# An antibody Fv against a Bacillales anti-sigma factor antagonist

The starting design is an antibody Fv that lies across helices and loops of an anti-sigma factor antagonist from Bacillales. All structures and binding changes here are computed predictions, not measurements.

Target sequence: MADINQIDDIVVVTLAGELDNLQANRIRSTISSSIFTGKVRGIIWDLSRLGFMDSAGIGLILGRMRDLAPYNGETFIINPSPTMEKIFNFSGLGSNIRHGSVESVIGEIGGVLYEK

Starting design: VH: QVQLVQSGAEVKKPGSSVKVSCKASGYTKTSKNMNWVRQAPGQGLEWMGWINTQFGFEYYNPKFKGRVTITADKSTSTAYMELSSLRSEDTAVYYCARNFAISAMAYWGQGTTVTVSS VL: DIVMTQSPDSLAVSLGERATINCRSSQSLAPSRRGYFYEWYQQKPGQPPKLLIYKASKRASGVPDRFSGSGSGTDFTLTISSLQAEDVAVYYCFHSQYPPRTFGGGTKVEIK

The two are predicted to dock like this:
């Protein structure tokens, strides 16, 4: 089950249960279309309720990072399970992990990235 | 402090290719995009493309699509720009530039002069 | 592609006087919550470009207070409040708000 919500220039993807290939393809299509409008500068993947994500799910995240790069977009993964956190670290995504609320990560994007 | 040192000047014939290197040294705490910018004699600056050195994502100015290839070698901290099918209007100084933040190119190489002449 | 049109192409200003450089984009540049991805670069003869202004209005490290940037939408301005001899250069606007990233055509600033 996936919920996709846009708050200003941030897309929040909330995943619950299991992410299968059908859901991943639908999410990819939706998010890429939003990115290409030029009005998306960040994606937050809320994994607080996600039980499992396979290699297709990781590819989904990496592919959207590539789509965002020309737009100077940022990607965060929040509240992964300890098992998933290890997998993200092996995939080079460790620095994109946050633990906390969607609201606190939105605040980080809005404030920290423009403050040096 | 980041320092960018580019390969030396090149003289090329039309139809050939050129590959310019850009070696980065010094400490940086964050992964930065390496940009390539050129400047023809007496002309303005022209952004050619970049590479994200962490994930290998590449993005090119469509003006150069099909002729430019940007690569990076993490083991040597070196980025490369290769321009193929050279024409006389490709005569320019080629710069590498690294961002200090998301988009601002704060660190520039010394430039590499490429001359395309028959 | 977003075309960045600078005006004037060249500008002669007396020492200590104000220099104003305009840059217009072919499309409105909408700010994000992170501001503008918009810079000004200075280039002196025989040298690489140097970053002056980022986020449309923030001075880069070591840039004197006489340089300021402002603007929104399609119209952005670089101002040198009191021109000094070392400010003789070509100035370029640059955006990375939307792909592809593009420079303006440049404005040459000279002493009158």
């Amino acid at each position: 089950m996936a919920d996709i919500n846009q708050i200003d220039d941030i897309v929040v993807v909330t995943l619950a249960g299991e992410l299968d290939n059908l859901q991943a393809n639908r999410i990819r299509s939706t998010i890429s279309s939003s990115i290409f409008t030029g009005k998306v500068r960040g994606i937050i993947w809320d994994l607080s309720r996600l039980g499992f994500m396979d290699s297709a799910g990781i590819g989904l995240i990496l592919g959207r990072m590539r789509d965002l790069a020309p737009y100077n977009g940022e990607t965060f993964i929040i509240n992964p399970s300890p098992t998933m956190e290890k997998i993200f670290n092996f995939s080079g995504l460790g620095s994109n992990i946050r633990h906390g609320s969607v609201e606190s990560v939105i605040g980080e994007i809005g404030g920290v990235l423009y403050e040096k | 402090q980041v320092q960018l040192v580019q390969s030396g000047a090149e003289v090329k014939k039309p139809g050939s290719s050129v590959k310019v290197s850009c070696k980065a040294s010094g400490y940086t705490k964050t992964s930065k995009n390496m940009n390539w910018v050129r400047q023809a004699p007496g002309q303005g600056l022209e952004w050619m493309g970049w590479i994200n050195t962490q994930f290998g994502f590449e993005y090119y100015n469509p003006k150069f699509k099909g002729r430019v290839t940007i690569t990076a070698d993490k083991s040597t901290s070196t980025a490369y720009m290769e321009l193929s099918s050279l024409r006389s209007e490709d005569t320019a100084v080629y710069y590498c530039a690294r961002n200090f933040a998301i988009s601002a190119m704060a660190y520039w190489g010394q430039g590499t002069t490429v001359t395309v002449s028959s | 592609d977003i075309v960045m049109t600078q005006s004037p192409d060249s500008l002669a200003v007396s020492l200590g006087e104000r220099a104003t450089i305009n840059c217009r984009s072919s499309q409105s540049l909408a700010p994000s919550r992170r501001g503008y991805f918009y810079e000004w670069y200075q280039q002196k003869p025989g040298q690489p470009p140097k970053l002056l202004i980022y986020k449309a209005s923030k001075r880069a490290s070591g840039v004197p207070d006489r340089f300021s940037g402002s603007g929104s939408g399609t119209d952005f301005t670089l101002t040198i409040s009191s021109l000094q001899a070392e400010d003789v250069a070509v100035y370029y606007c640059f955006h990375s708000q939307y792909p592809p990233r593009t420079f303006g055509g440049g404005t040459k600033v000279e002493i009158k």

Numbering runs sequentially along each chain. Heavy-chain CDR-H2 lays the aromatic rings of Trp50, Phe55, Phe57 and Tyr59 along the target, chiefly from Leu62 to Pro70. The target's Asn72 is surrounded by CDR-H3, CDR-L1 and CDR-L3, while light-chain Arg33 forms salt bridges with the target's Asp8 and Asp9.

## Around CDR-H3 and CDR-H2

The first round pairs heavy-chain Ala101→Gly with Ile102→Arg in CDR-H3, and engagement with the target is predicted to intensify. Ile102 only packs against the target's Asn72 and Glu74. Arginine keeps that packing, hydrogen-bonds to the Asn72 backbone and forms a salt bridge with Glu74, although light-chain hydrogen bonds to the target's Arg41 disappear. Position 101 makes no steady contact either way. Charge pairing is a plausible explanation, but neither replacement is tested alone. Both enter the current lead.

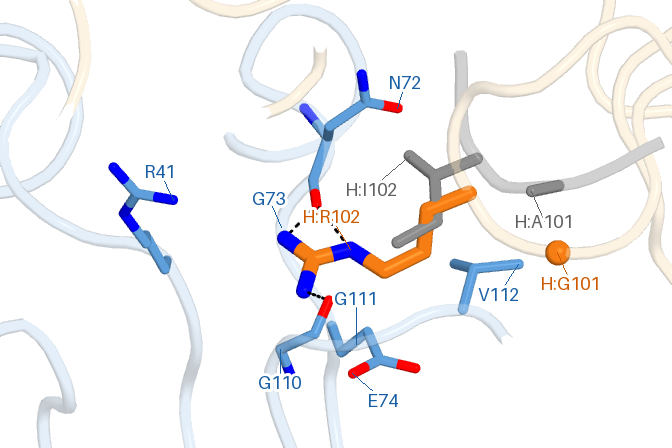
Heavy-chain Ala101→Gly and Ile102→Arg near the target's Asn72 and Glu74, with old side chains gray, new ones orange and target residues blue. Dashes in these pictures mark polar contacts in a single prediction; only those that persist from model to model count as bonds in the text.

Heavy-chain Phe55→Arg, in CDR-H2, is flagged for a predicted loss of affinity. The phenyl ring rests on the target's Leu62, Met65, Gly92 and Leu93. Arginine keeps only Met65 from that packing and hydrogen-bonds to Asn96 and the Gly92 backbone, while heavy-chain Gln54 loses its own bond to Gly92. Polar bonds apparently do not repay the lost coverage of this nonpolar patch. Phe55 stays.

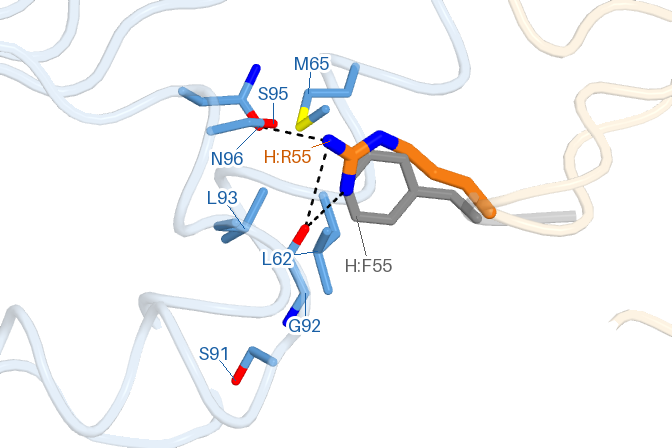
Heavy-chain Phe55→Arg beside the target's Leu62, Met65, Gly92, Leu93 and Asn96.

Heavy-chain Phe100→Met in CDR-H3, together with framework light-chain Tyr54→Leu, leaves predicted affinity about the same. Neither residue at 100 holds a steady contact, and Tyr54 only grazes the target's Tyr114, a touch that leucine gives up. The pose shifts and CDR-L1 gains some packing, to no net benefit. The current lead is unchanged.

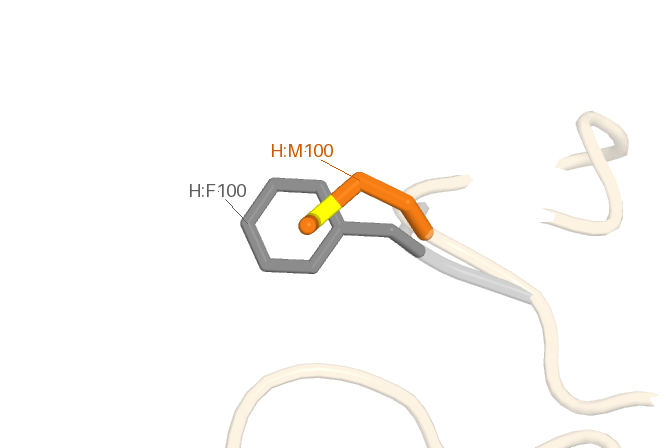
Heavy-chain Phe100→Met, with the old binder laid onto the new pose and no target residue close enough to draw.

With heavy-chain Gln54→Lys in CDR-H2, modelled engagement strengthens. Glutamine hydrogen-bonds to the backbone of the target's Gly92, and lysine keeps that bond while also packing against the residue. Its longer, flexible chain may lie better along this loop as the amino group reaches the backbone. Lys54 joins the current lead.

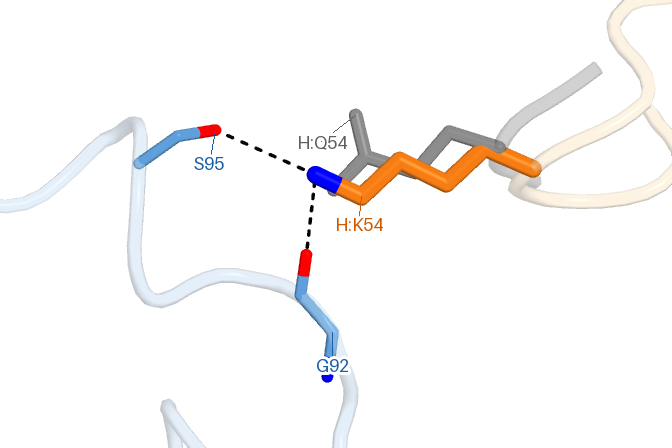
Heavy-chain Gln54→Lys beside the target's Gly92 and Ser95.

## Aromatic side chains of both chains

Light-chain Phe37→Tyr in CDR-L1 and Tyr98→Leu in CDR-L3 together register as making little difference to predicted affinity. Either ring at 37 packs against the target's Asn72, and leucine at 98 meets Gly38 and Tyr71 just as tyrosine does. The unchanged partners suggest some freedom at these positions. Neither replacement is kept.

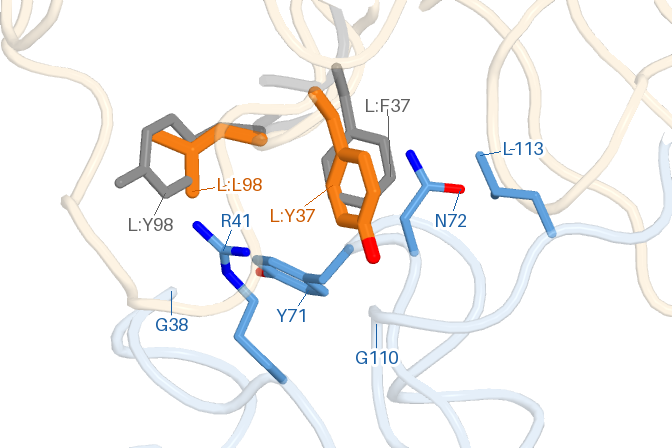
Light-chain Phe37→Tyr and Tyr98→Leu near the target's Gly38, Tyr71 and Asn72.

Heavy-chain Phe57→Asp, in CDR-H2, severely compromises predicted affinity. Phenylalanine lies against Met65 and Arg66 on a target helix, whereas the variant cannot be placed reliably, so its contacts are unknown. Although a carboxylate could in principle pair with Arg66, a nonpolar ring seems to matter more here. Phe57 remains.

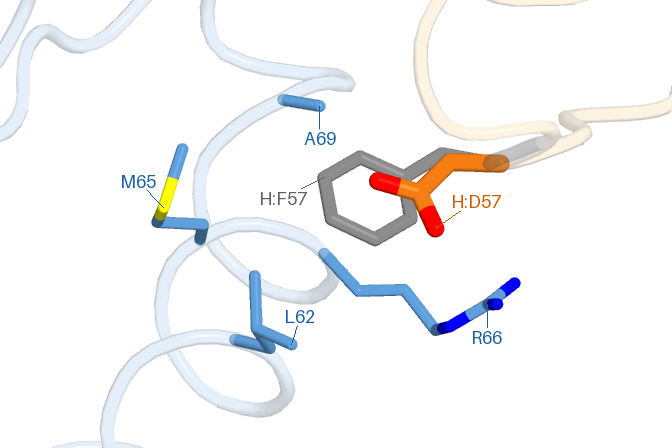
Heavy-chain Phe57→Asp, laid onto the earlier design's pose, near the target's Met65 and Arg66.

With heavy-chain Phe100→Tyr, predicted engagement remains steady. In the current lead this CDR-H3 phenylalanine just brushes the target's Glu115, and tyrosine finds no lasting partner. The added hydroxyl appears to have nothing to contribute, and the replacement is set aside.

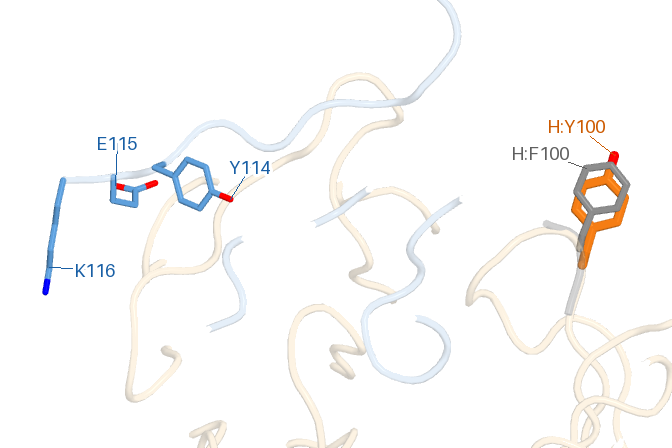
Heavy-chain Phe100→Tyr near the target's Tyr114, Glu115 and Lys116.

## CDR-L3 and the target's C-terminal tail

The next round flags light-chain Arg101→Tyr, in CDR-L3, for a predicted affinity gain. Arginine hydrogen-bonds to the target's Asn72. Tyrosine instead bonds to the backbone of Pro70 and packs against that residue. Heavy-chain Trp50 now meets Pro70 too, and light-chain Arg33 gains packing on the target's Ile109. Aromatic rings pair well with proline, so a closer enclosure of Pro70 may explain the result. Tyr101 enters the current lead.

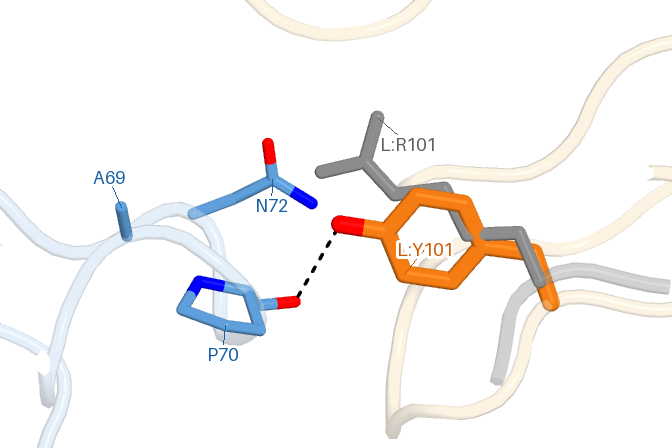
Light-chain Arg101→Tyr beside the target's Ala69, Pro70 and Asn72.

Light-chain Pro99→Leu, in the same loop, sharply reduces modelled affinity. Proline sits against the target's Pro70 and Tyr71, but leucine retains only Pro70. The pose shifts, and light-chain Arg33 loses Ile109. Proline restricts the backbone, so it may shape CDR-L3 as well as supplying a compact contact surface. Pro99 stays.

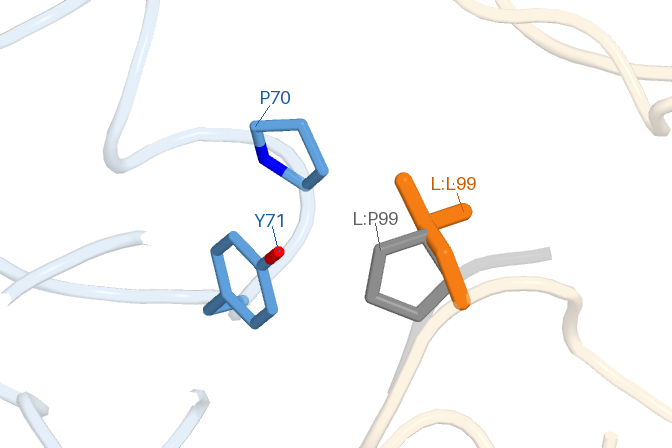
Light-chain Pro99→Leu beside the target's Pro70 and Tyr71.

Heavy-chain Phe100→Tyr returns, now alongside light-chain Tyr101, and predicted engagement again holds level. Here Phe100 packs against the target's Tyr114 and Lys116, while tyrosine only skims Lys116. Light-chain Tyr98 gains packing on the target's Arg41, and light-chain Arg34 loses it on Glu74. The tail contacts seem to count for little, and the current lead keeps phenylalanine.

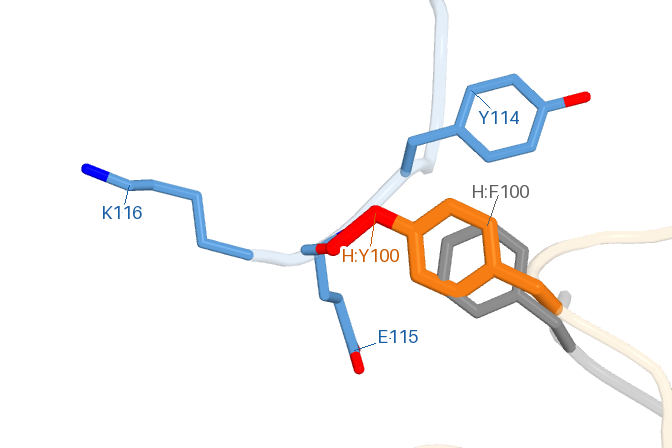
Heavy-chain Phe100→Tyr with the target's tail residues Tyr114, Glu115 and Lys116.

Light-chain Gln97→Tyr, in CDR-L3, comes out as neutral for predicted affinity. Glutamine lightly touches the target's Arg41 and Tyr71. Tyrosine packs against Arg41 and hydrogen-bonds to it through both backbone and side chain. Light-chain Tyr98 also gains the target's Tyr71, while heavy-chain Phe100 loses Lys116. The contacts do not explain why this fuller engagement brings no benefit. Gln97 is retained.

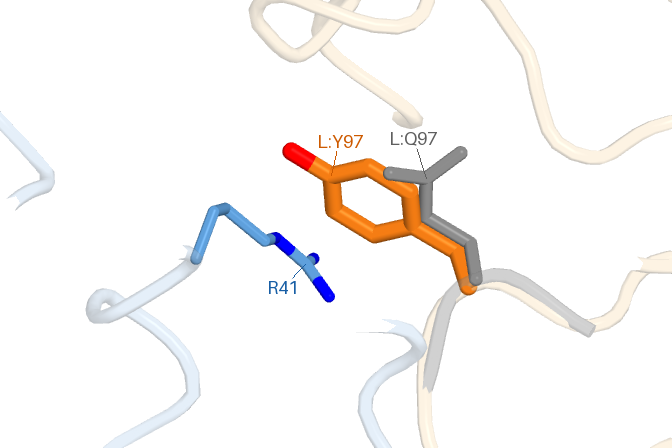
Light-chain Gln97→Tyr beside the target's Arg41.

## CDR-H2, CDR-H1 and CDR-L1

Heavy-chain Phe57→Tyr causes a large fall in predicted affinity. The contacts of phenylalanine with the target's Met65 and Arg66 give way, as with aspartate, to a complex too uncertain to interpret. Tyrosine differs only by a hydroxyl, so aromatic character alone is not enough. Both results suggest that this site tolerates polar groups poorly. The current lead keeps Phe57.

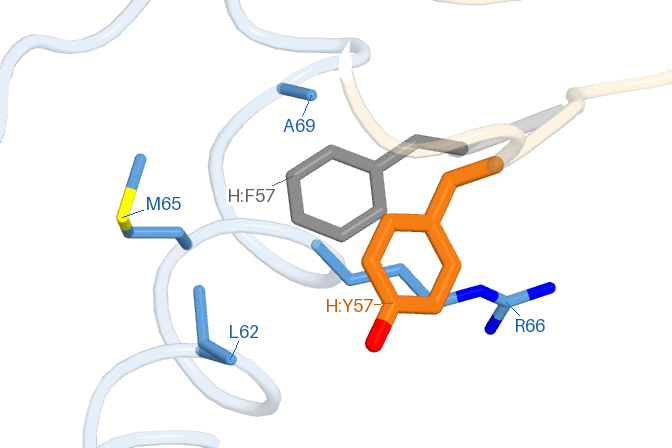
Heavy-chain Phe57→Tyr, laid onto the earlier design's pose, near the target's Met65 and Arg66.

With heavy-chain Asn33→Arg in CDR-H1, modelled engagement stays much the same. Asparagine has no steady partner, whereas the longer arginine hydrogen-bonds to the target's Asn72 and Ala69 backbone. Light-chain Arg33 meanwhile loses its packing on the target's Gly110. The new bonds may merely repay the cost of stripping water from a charged group. The replacement is not adopted.

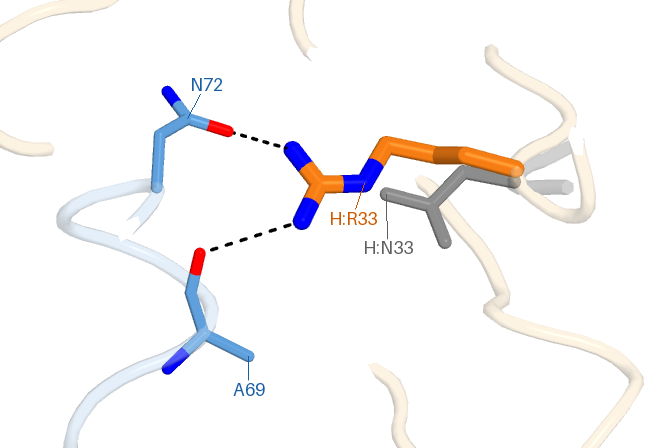
Heavy-chain Asn33→Arg beside the target's Ala69 and Asn72.

Light-chain Arg33→Ser, in CDR-L1, is marked as having little effect on predicted affinity. Arginine forms salt bridges with the target's Asp8 and Asp9 and packs against Asp9, Ile10, Ile109 and Gly110. Serine only hydrogen-bonds to Asp9, through backbone and side chain. Nearby, light-chain Arg34 trades a bond to the Ile109 backbone for packing on Arg41, and light-chain Lys55 gains the target's Tyr114. These adjustments may compensate, or the salt bridges may be worth little. Arg33 stays in the current lead.

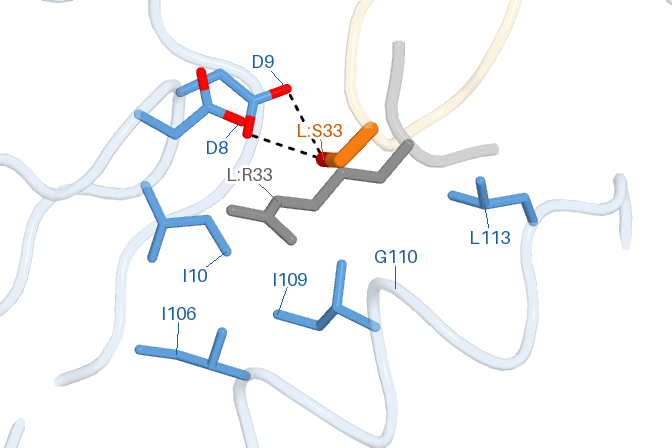
Light-chain Arg33→Ser near the target's Asp8, Asp9, Ile10 and Ile109.

Heavy-chain Phe55→Ile greatly weakens predicted affinity. Isoleucine still meets the target's Met65 but gives up Leu62, Gly92 and Leu93. Heavy-chain Phe57 picks up Leu62, and heavy-chain Phe100 loses Lys116. Hydrophobicity alone seems insufficient: like arginine, this short, branched side chain fails to cover the patch that a flat ring spans, and it offers no hydrogen bonds in return. Phe55 is kept.

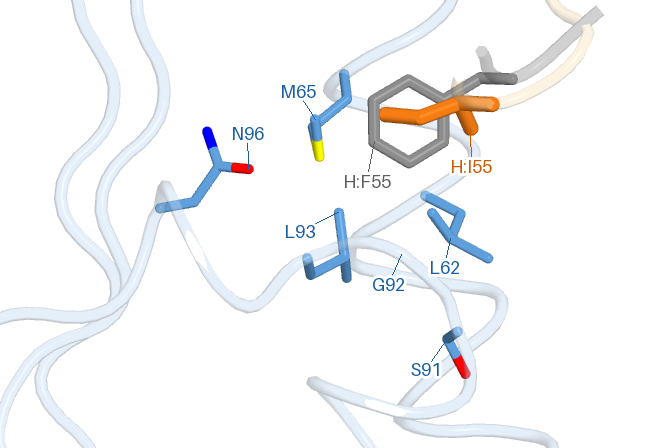
Heavy-chain Phe55→Ile beside the target's Leu62, Met65, Gly92 and Leu93.

## The interface as a whole

The best design carries heavy-chain Gln54→Lys, Ala101→Gly and Ile102→Arg, with light-chain Arg101→Tyr. It is predicted to bind far better than the start, with a confidently modelled interface. In this complex, heavy-chain Lys54 also hydrogen-bonds to the target's Ser95, and the heavy-chain Gly101 backbone to Tyr114.

Final design: VH: QVQLVQSGAEVKKPGSSVKVSCKASGYTKTSKNMNWVRQAPGQGLEWMGWINTKFGFEYYNPKFKGRVTITADKSTSTAYMELSSLRSEDTAVYYCARNFGRSAMAYWGQGTTVTVSS VL: DIVMTQSPDSLAVSLGERATINCRSSQSLAPSRRGYFYEWYQQKPGQPPKLLIYKASKRASGVPDRFSGSGSGTDFTLTISSLQAEDVAVYYCFHSQYPPYTFGGGTKVEIK

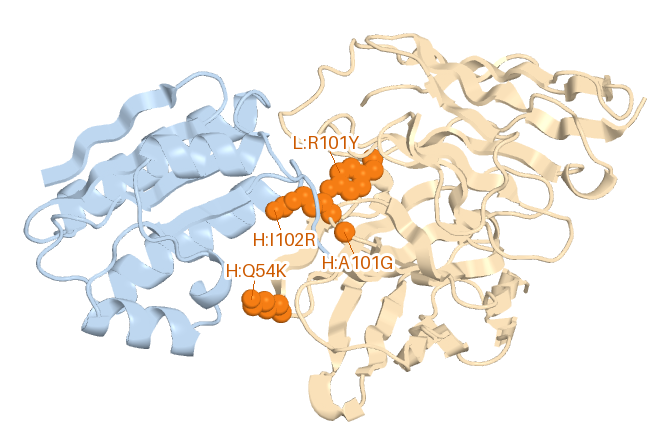
The whole final complex, with the target pale blue, the binder pale orange and side chains that differ from the start as orange spheres.

The predictions favor phenylalanine at heavy-chain 55 and 57, covering the target's Leu62, Met65, Arg66 and Leu93, with lysine at heavy-chain 54 along Gly92. Around the target's Pro70 and Tyr71, they favor proline at light-chain 99 and a tyrosine at light-chain 101 that both packs and bonds to backbone. Arginine at heavy-chain 102 appears to suit the target's Glu74, though it is tested only together with Gly101.

Heavy-chain 33 and 100 and light-chain 33, 37, 54, 97 and 98 tolerate the replacements tried, some only in pairs, and extra hydrogen bonds there bring no predicted gain. The changes to avoid are polar groups at heavy-chain 57, even a single hydroxyl, arginine or isoleucine in place of the ring at heavy-chain 55, and leucine in place of light-chain Pro99.